The target is BolA-like protein 3, in this form: TYIFFNVFCNPIELTRNVSTQTEGEVRIAKVLKEKFPLASSLKVVDISGGCGSMYEIHIESKEFKGKRTVQQHQLVNQALQEEIQAMHGLRIFTTIPRN

The binder is a nanobody, numbered sequentially from its first residue, and it starts as: EVQLVESGGGLVQPGGSLRLSCAASGRTDSIYSMAWFRQAPGQEREFVAGILLFGGNTLYADSVRGRFTNSRDNSKNTLYLQMNSLRAEDTAVYYCAASEFYFLKGSSPSEFYDYWGQGTLVTVSS

The binding effects described here, like the structures, come from computation and not from measurement.

### E100->D, F103->N and P109->R

The substitution set E100->D, F103->N and P109->R is predicted to underperform the parent sequence, here the starting nanobody, by a wide margin. All three positions lie in CDR3. In the parent sequence E100 rests against the target's R91, F103 against M54 and P109 against V7. With the edits, the model no longer settles on a reliable placement for the binder, so no new contacts can be read. E100->D at least keeps the negative charge facing R91. A plausible reason for the loss is that N103 and R109 put polar and charged groups where the target offers the hydrophobic M54 and V7. The parent sequence stays as it was.

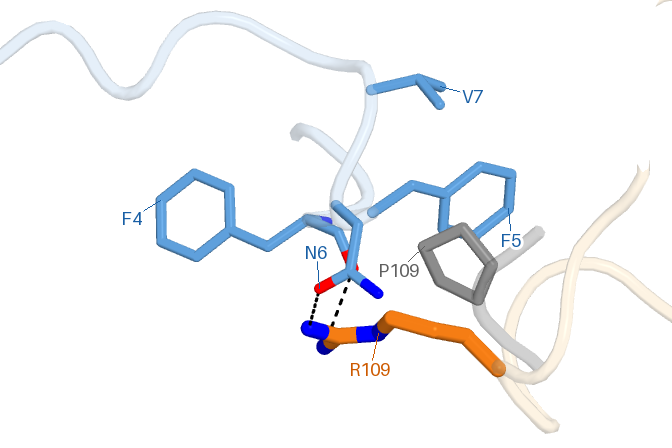
Close-up of the edit P109->R near the target's F4, F5, N6 and V7, with the old side chain in gray, the new one in orange and the target's residues in blue. Here and below, any dashes link polar atoms that lie close in one sampled model; the description keeps to bonds found in a majority of the models.

### E100->F, Y102->V and G106->V

The effect of E100->F, Y102->V and G106->V on binding, judged against the parent sequence, is predicted to be a reduction. Y102, in the middle of CDR3, hydrogen-bonds to the target's H73, packs against H73 and I92, and pairs backbone to backbone with L90. E100 lies against R91, while G106 only grazes H88. The edited binder has no dependable modelled placement. Valine has no hydroxyl group, so V102 cannot replace the tyrosine side chain's hydrogen bond, which may be part of the cost. None of the three edits is kept.

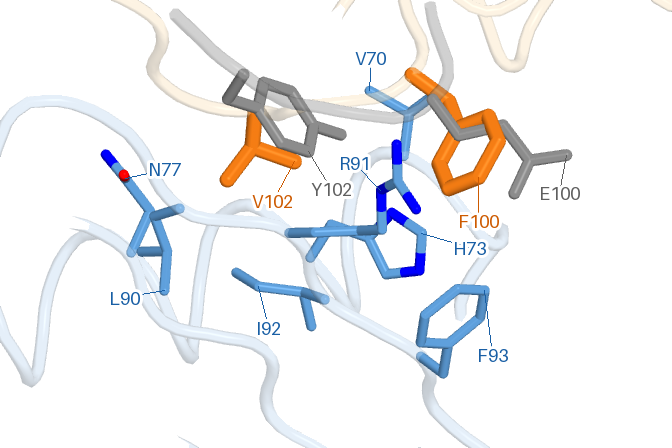
Close-up of the edits Y102->V and E100->F, with the target's V70, H73, N77, L90, R91, I92 and F93.

### G106->L, E111->F and D114->Y

Put simply, G106->L, E111->F and D114->Y make this binder stick to the target less tightly, according to the prediction. In the parent sequence D114, late in CDR3, forms a salt bridge with the target's R91. G106 and E111 make only slight contact, with H88 and F8 respectively. Again the model gives no trustworthy arrangement for the edited loop. Tyrosine carries no negative charge, so Y114 cannot form the salt bridge, and this probably contributes to the loss. The parent sequence is still the starting nanobody.

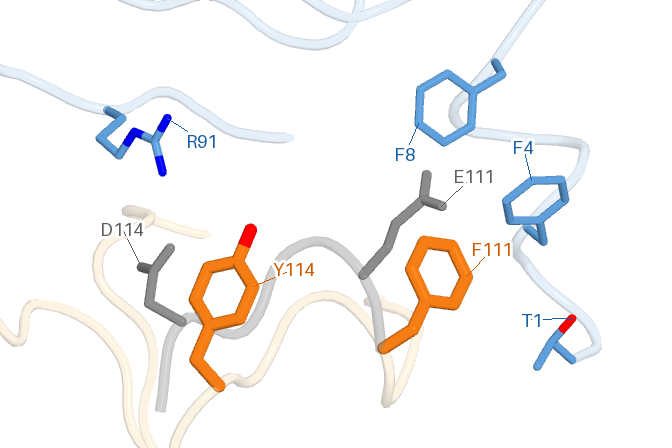
Close-up of the edits E111->F and D114->Y, with the target's T1, F4, F8 and R91.

### L104->I, S107->A and S108->G

With L104->I, S107->A and S108->G, the binder is expected to bind more tightly than the parent sequence. In CDR3, L104 packs against the target's I84 and G89 and pairs with the backbone of H88. I104 keeps that pairing and packs against I84 and H88. S107 and S108 each give up a hydrogen bond to H88, and A107 and G108 merely skim F4. The neighboring K105 also loses its hydrogen bonds to Q85 and H88. The predicted gain therefore comes with fewer polar contacts, and the contacts do not explain it. All three edits are carried forward into a new parent sequence.

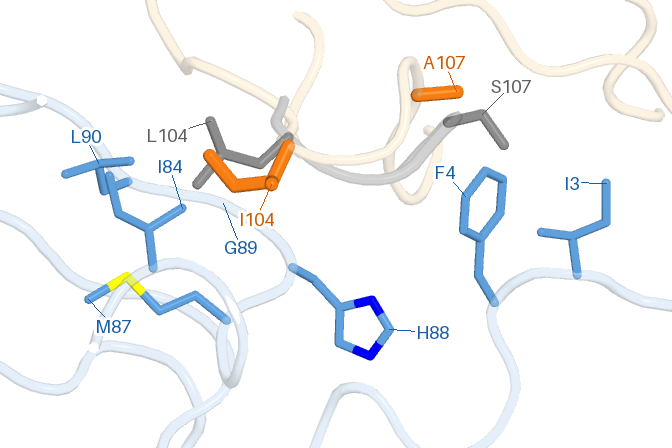
Close-up of the edits L104->I and S107->A, with the target's I3, F4, I84, M87, H88, G89 and L90.

### F101->S, I104->L and P109->R

One would expect the F101->S, I104->L and P109->R variant, compared with the parent sequence, to bind the target much more weakly. F101 is the broadest hydrophobic contact in CDR3, lying against the target's I47, M54, L90 and R91. I104 sits on I84 and H88, and P109 on F4 and V7. No reliable placement survives the edits. Serine is small and polar, so S101 probably leaves much of that hydrophobic surface uncovered. I104->L also undoes an edit just accepted, but its share of the loss cannot be separated out. The parent sequence keeps F101, I104 and P109.

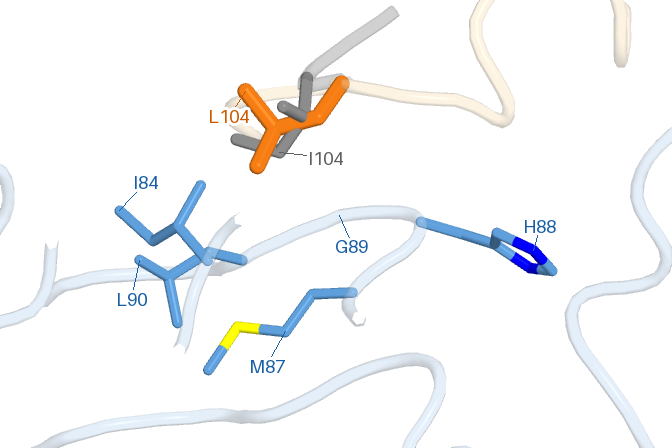
Close-up of the edit I104->L, with the target's I84, M87, H88, G89 and L90.

### D29->H, F54->W and F101->H

The binder is changed by D29->H, F54->W and F101->H. What follows for binding is a predicted impairment. D29 in CDR1 grazes the target's V70, and H29 makes no steady contact. In CDR2, F54 lightly meets Q74, while W54 packs against both Q74 and N77. H101 stays against M54, L90 and R91 but gives up I47. The wider contact at position 54 does not rescue the design. Histidine is more polar than phenylalanine, which may suit this hydrophobic patch less well. The parent sequence does not change.

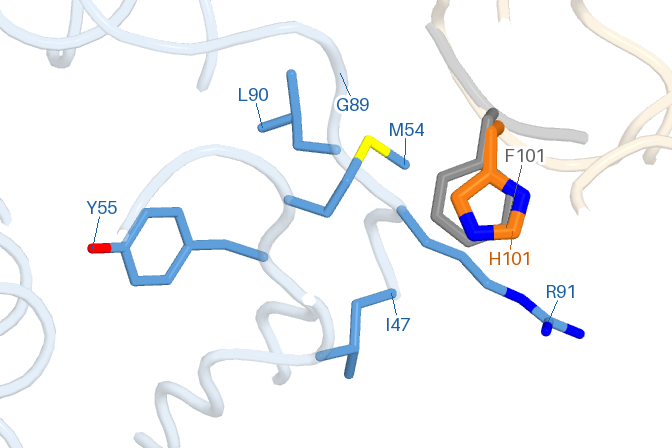
Close-up of the edit F101->H, with the target's I47, M54, Y55, G89, L90 and R91.

### S30->N, F54->N and E111->Q

The substitution set S30->N, F54->N and E111->Q is predicted to outperform the parent sequence. The contacts change little. N30 in CDR1 now lightly touches the target's T69 and H73, and Q111 in CDR3 lightly touches F8. N54 in CDR2 loses the slight contact F54 had with Q74, and the binder's L59 no longer packs against I3. Nothing here accounts for the improvement, and the three edits cannot be ranked against one another. N30, N54 and Q111 all enter the parent sequence.

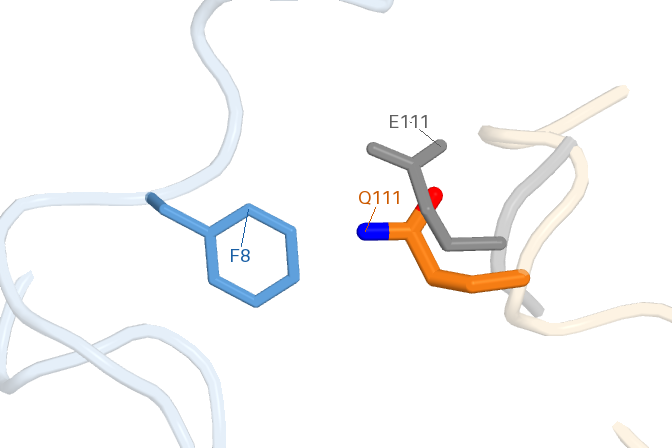
Close-up of the edit E111->Q, with the target's F8.

### Y32->D, N54->L and P109->N

The effect of Y32->D, N54->L and P109->N on binding, judged against the parent sequence, is predicted to be neutral. D32 in CDR1 keeps both the hydrogen bond to the target's H73 and the packing against it. L54 gains packing on V70 and H73, plus a hydrogen bond from its backbone to Q74. N109 trades the contact with V7 for a side-chain hydrogen bond to the backbone of F5. The binder also shifts: K105 pairs with H88, but Y102 leaves I92 and D114 loses its salt bridge with R91. These gains and losses may roughly cancel. The edits are not carried forward.

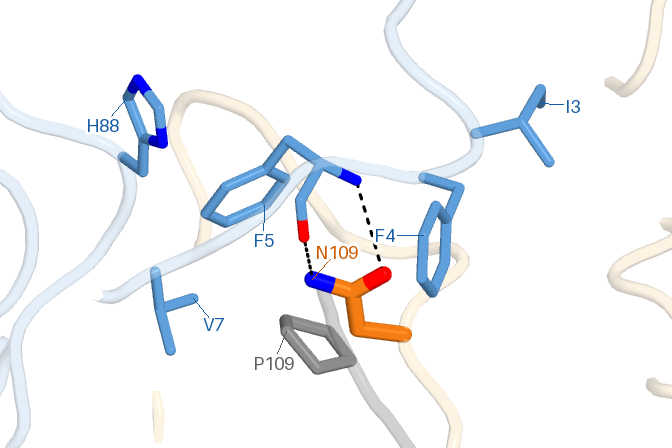
Close-up of the edit P109->N, with the target's I3, F4, F5, V7 and H88.

### F103->S, I104->Y and K105->M

Put simply, F103->S, I104->Y and K105->M make this binder stick to the target far less tightly, by the model's prediction. In the parent sequence F103 packs against the target's M54, I104 packs against I84 and H88 while pairing with the backbone of H88, and K105 only brushes H88. After the edits the model finds no arrangement worth trusting. Tyrosine is much larger than isoleucine, so Y104 may not fit the space beside I84, though S103 also removes a hydrophobic side chain. The parent sequence stands.

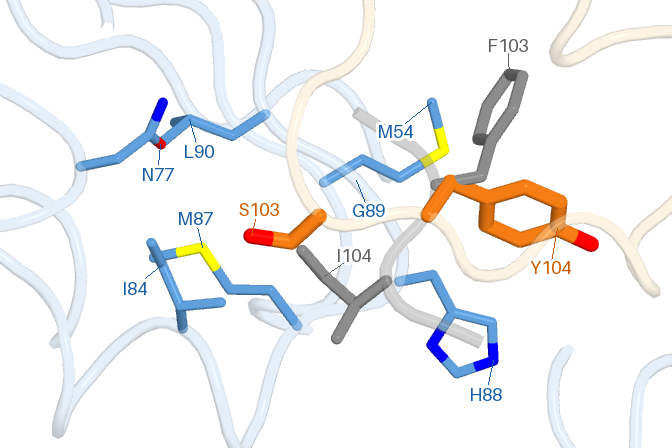
Close-up of the edits I104->Y and F103->S, with the target's M54, N77, I84, M87, H88, G89 and L90.

### Y32->D, L52->N and N54->L

With Y32->D, L52->N and N54->L, the binder is expected to bind more tightly than the parent sequence. D32 keeps the hydrogen bond to the target's H73 without the tyrosine's packing. L54 packs against H73 and Q74, and its backbone hydrogen-bonds to Q74. Position 52 in CDR2 has no steady contact before or after. The binder shifts, bringing D29 onto T69 while Y102 leaves I92 and P109 leaves V7. Y32->D and N54->L were predicted neutral alongside P109->N, so the difference lies in gaining L52->N, in keeping P109, or in both. Leucine's hydrophobic side chain probably makes better use of position 54 than asparagine, which touched nothing. D32, N52 and L54 join the parent sequence.

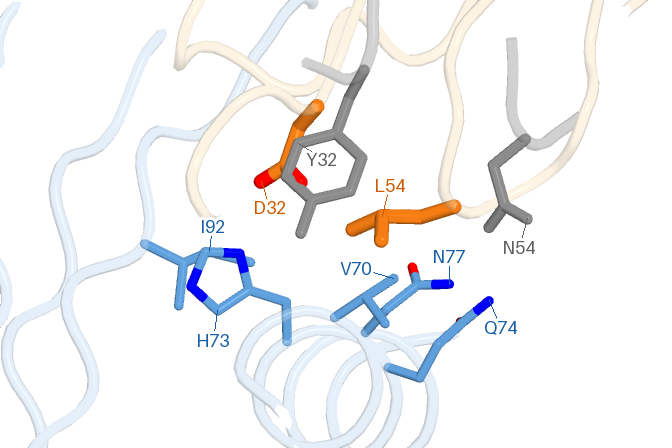
Close-up of the edits N54->L and Y32->D, with the target's V70, H73, Q74, N77 and I92.

### L54->T, F103->Q and G108->P

One would expect the L54->T, F103->Q and G108->P variant, compared with the parent sequence, to bind the target much more weakly. T54 packs against the target's V70 and Q74 but loses H73 and the backbone hydrogen bond to Q74. Q103 keeps only a slight touch on H88, and P108 loses a faint one on I3. The binder shifts as well: Y102 gains H73 and I92 but gives up its hydrogen bond to N77 and its packing on L90, and F112 leaves V7. Threonine is smaller and more polar than leucine, which may weaken the CDR2 contact. The parent sequence is retained.

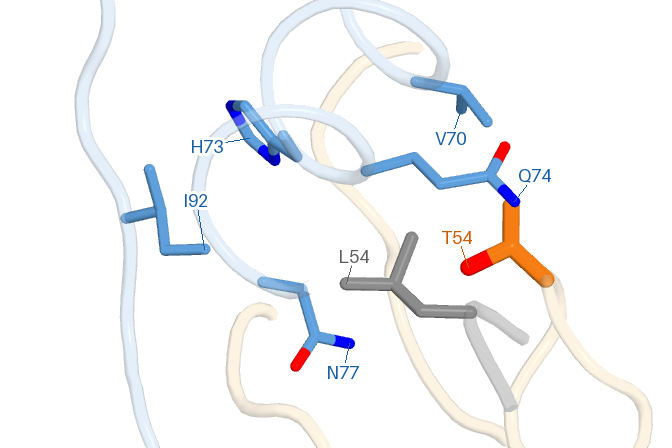
Close-up of the edit L54->T, with the target's V70, H73, Q74, N77 and I92.

### L54->D, F101->Y and G108->A

The binder is changed by L54->D, F101->Y and G108->A. What follows for binding is a predicted impairment. D54 keeps the backbone hydrogen bond to the target's Q74 and packs there, but no longer reaches H73. Y101 holds all four of F101's partners: I47, M54, L90 and R91. A108 loses a slight contact with I3, and D29 leaves T69. Aspartate is charged and shorter than leucine, so the loss of packing at position 54 is one likely factor. The added hydroxyl of Y101 cannot be ruled out as another. No edit is kept.

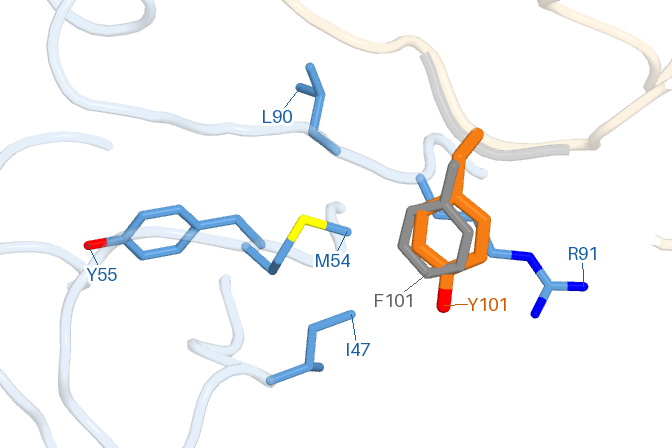
Close-up of the edit F101->Y, with the target's I47, M54, Y55, L90 and R91.

### E100->Q, I104->L and F112->M

The substitution set E100->Q, I104->L and F112->M is predicted to underperform the parent sequence by a wide margin. Q100 still packs against the target's R91, but without a negative charge. L104 keeps its backbone pairing with H88 and packs against I84 and Q85 instead of I84, M87 and H88. M112 holds only F8, where F112 also covers V7 and M54. Y102 loses its hydrogen bond to N77, and new contacts with F4 and I84 do not make up the difference. The narrower reach of M112 may be part of the cause. The parent sequence is unaltered.

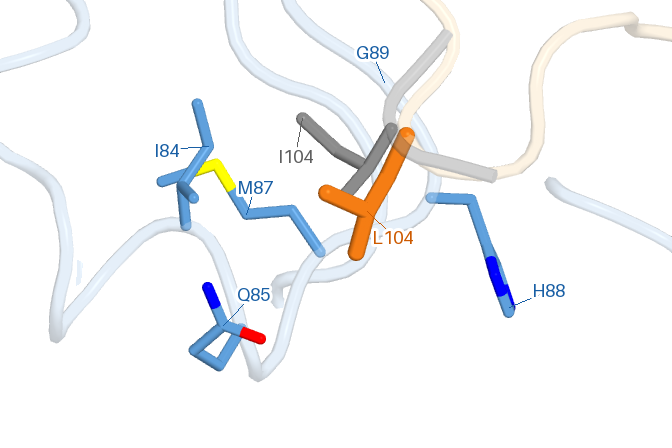
Close-up of the edit I104->L, with the target's I84, Q85, M87, H88 and G89.

### D29->L, L54->Y and F103->L

The effect of D29->L, L54->Y and F103->L on binding, judged against the parent sequence, is predicted to be a large reduction. Y54 looks generous on its own, packing against the target's V70, H73, Q74 and N77 and hydrogen-bonding to N77. Yet the backbone hydrogen bond to Q74 is gone, and Y102 loses both its hydrogen bond to N77 and its packing on L90. L29 only grazes T69, and L103 no longer reaches M54. The new contact with N77 may come at the expense of the one Y102 had. L54 and its neighbors stay in the parent sequence.

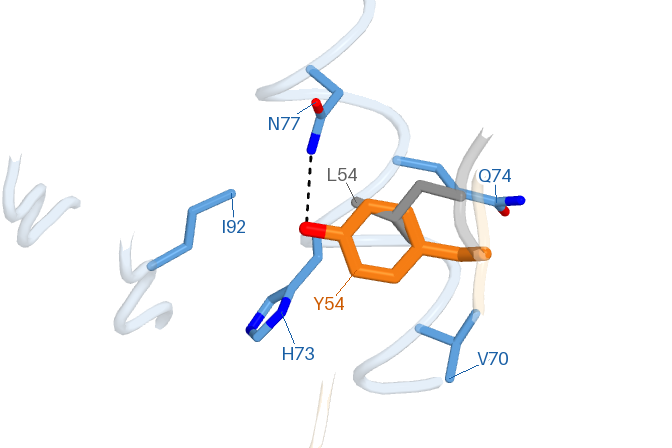
Close-up of the edit L54->Y, with the target's V70, H73, Q74, N77 and I92.

### L54->F, G108->S and P109->S

Put simply, L54->F, G108->S and P109->S are predicted to make this binder stick to the target just as before. F54 packs against the target's V70, H73, Q74 and N77 but lacks the backbone hydrogen bond to Q74. S108 packs against I3, while S109 retains only a light touch there. K105 pairs with H88, and Y102 loses its hydrogen bond to N77. Phenylalanine's larger hydrophobic surface may offset the lost hydrogen bonds. With no predicted gain, the parent sequence remains.

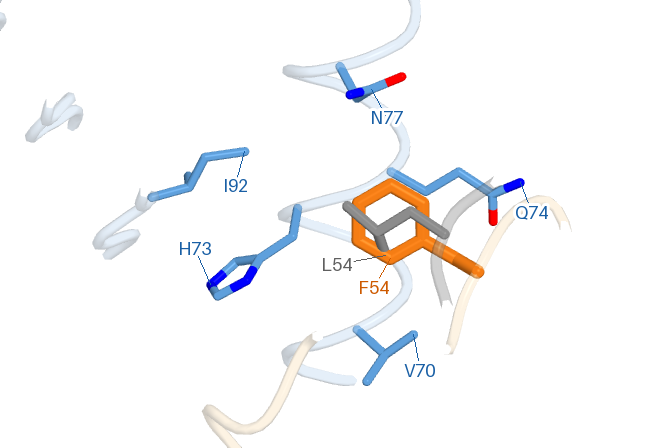
Close-up of the edit L54->F, with the target's V70, H73, Q74, N77 and I92.

### D32->L, L54->I and P109->N

With D32->L, L54->I and P109->N, the binder is expected to bind less tightly than the parent sequence. L32 packs against the target's H73 and I92 but loses the hydrogen bond to H73. I54 still packs against H73 and Q74, without the backbone hydrogen bond to Q74. N109 makes only light contacts, as P109 did. Y102 lets go of N77 altogether, although N30 gains F93 and K105 gains H88. Leucine cannot hydrogen-bond through its side chain, so the lost polar contact with H73 may matter. The parent sequence keeps D32, L54 and P109.

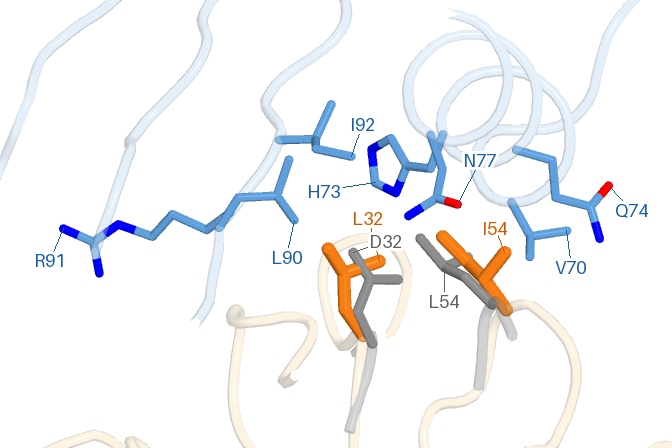
Close-up of the edits L54->I and D32->L, with the target's V70, H73, Q74, N77, L90, R91 and I92.

### E100->F, Y102->W and F112->G

One would expect the E100->F, Y102->W and F112->G variant, compared with the parent sequence, to bind the target much more weakly. E100 packs against the target's R91, Y102 hydrogen-bonds to N77 and packs against N77 and L90, and F112 covers V7, F8 and M54. The edited binder has no reliable modelled placement. Glycine has no side chain to cover those three hydrophobic residues, which probably contributes to the loss. The parent sequence is not replaced.

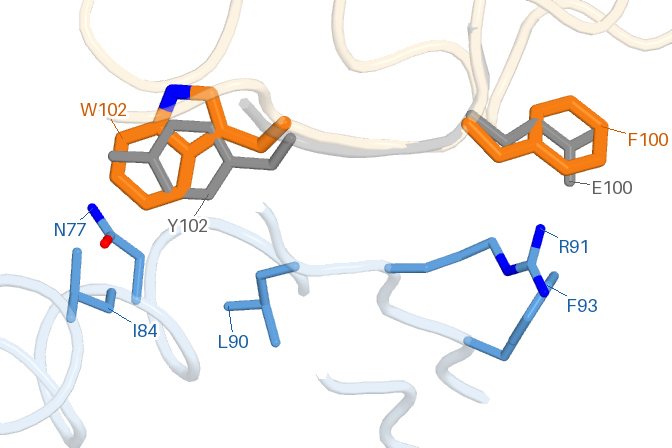
Close-up of the edits Y102->W and E100->F, with the target's N77, I84, L90, R91 and F93.

### The best sequence

The best design is the one that brought in D32, N52 and L54, on top of I104, A107, G108, N30 and Q111: EVQLVESGGGLVQPGGSLRLSCAASGRTDNIDSMAWFRQAPGQEREFVAGINLLGGNTLYADSVRGRFTNSRDNSKNTLYLQMNSLRAEDTAVYYCAASEFYFIKGAGPSQFYDYWGQGTLVTVSS

It is predicted to bind far better than the starting nanobody, and its modelled interface is a confident one.

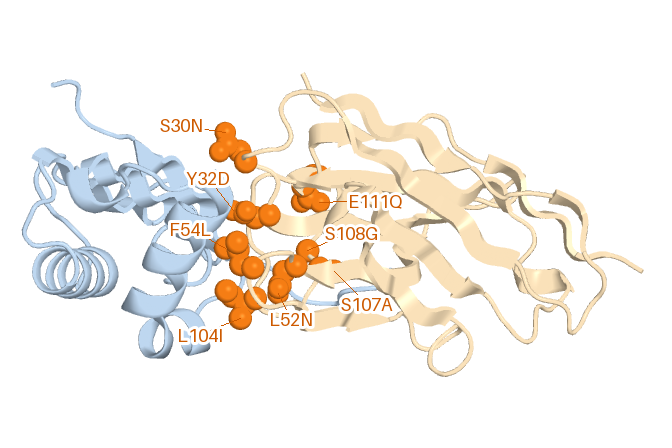
The whole final complex, with the target in pale blue, the binder in pale orange and the side chains that differ from the start as orange spheres.

### What BolA-like protein 3 wants from a binder

The predictions favor a CDR3 that carries most of the interface, supported by CDR1 and CDR2 along the target's helix. Because edits were always made in threes, each lesson below is a tendency and not an isolated effect.

At position 101 the predictions favor phenylalanine against I47, M54, L90 and R91. Serine, histidine and tyrosine all appear in weaker designs, even though tyrosine keeps every contact. Position 112 likewise seems to want a large aromatic side chain over V7, F8 and M54, since methionine and glycine both accompany large losses. At position 104, isoleucine beside I84 and H88 is favored over leucine and tyrosine. Position 102 does best as tyrosine, which can both pack and hydrogen-bond; valine and tryptophan occur only in weaker designs.

Near R91, a glutamate at position 100 is the safest choice. Aspartate, glutamine and phenylalanine all come with losses, so charge alone may not be enough. The role of D114 is less certain, because its salt bridge disappears in one design predicted to be neutral.

Along the helix, a hydrogen-bonding side chain at position 32 suits H73, and leucine there looks less favorable. Position 54 favors a hydrophobic side chain of moderate size: leucine does well and phenylalanine may serve equally, while threonine, aspartate, isoleucine and tyrosine appear in weaker designs.

The things to avoid are arginine at position 109, near V7, which appears twice in much weaker designs, and side chains in place of G106. Finally, a longer list of contacts is a poor guide by itself: two of the predicted improvements came with few new contacts or with fewer than before.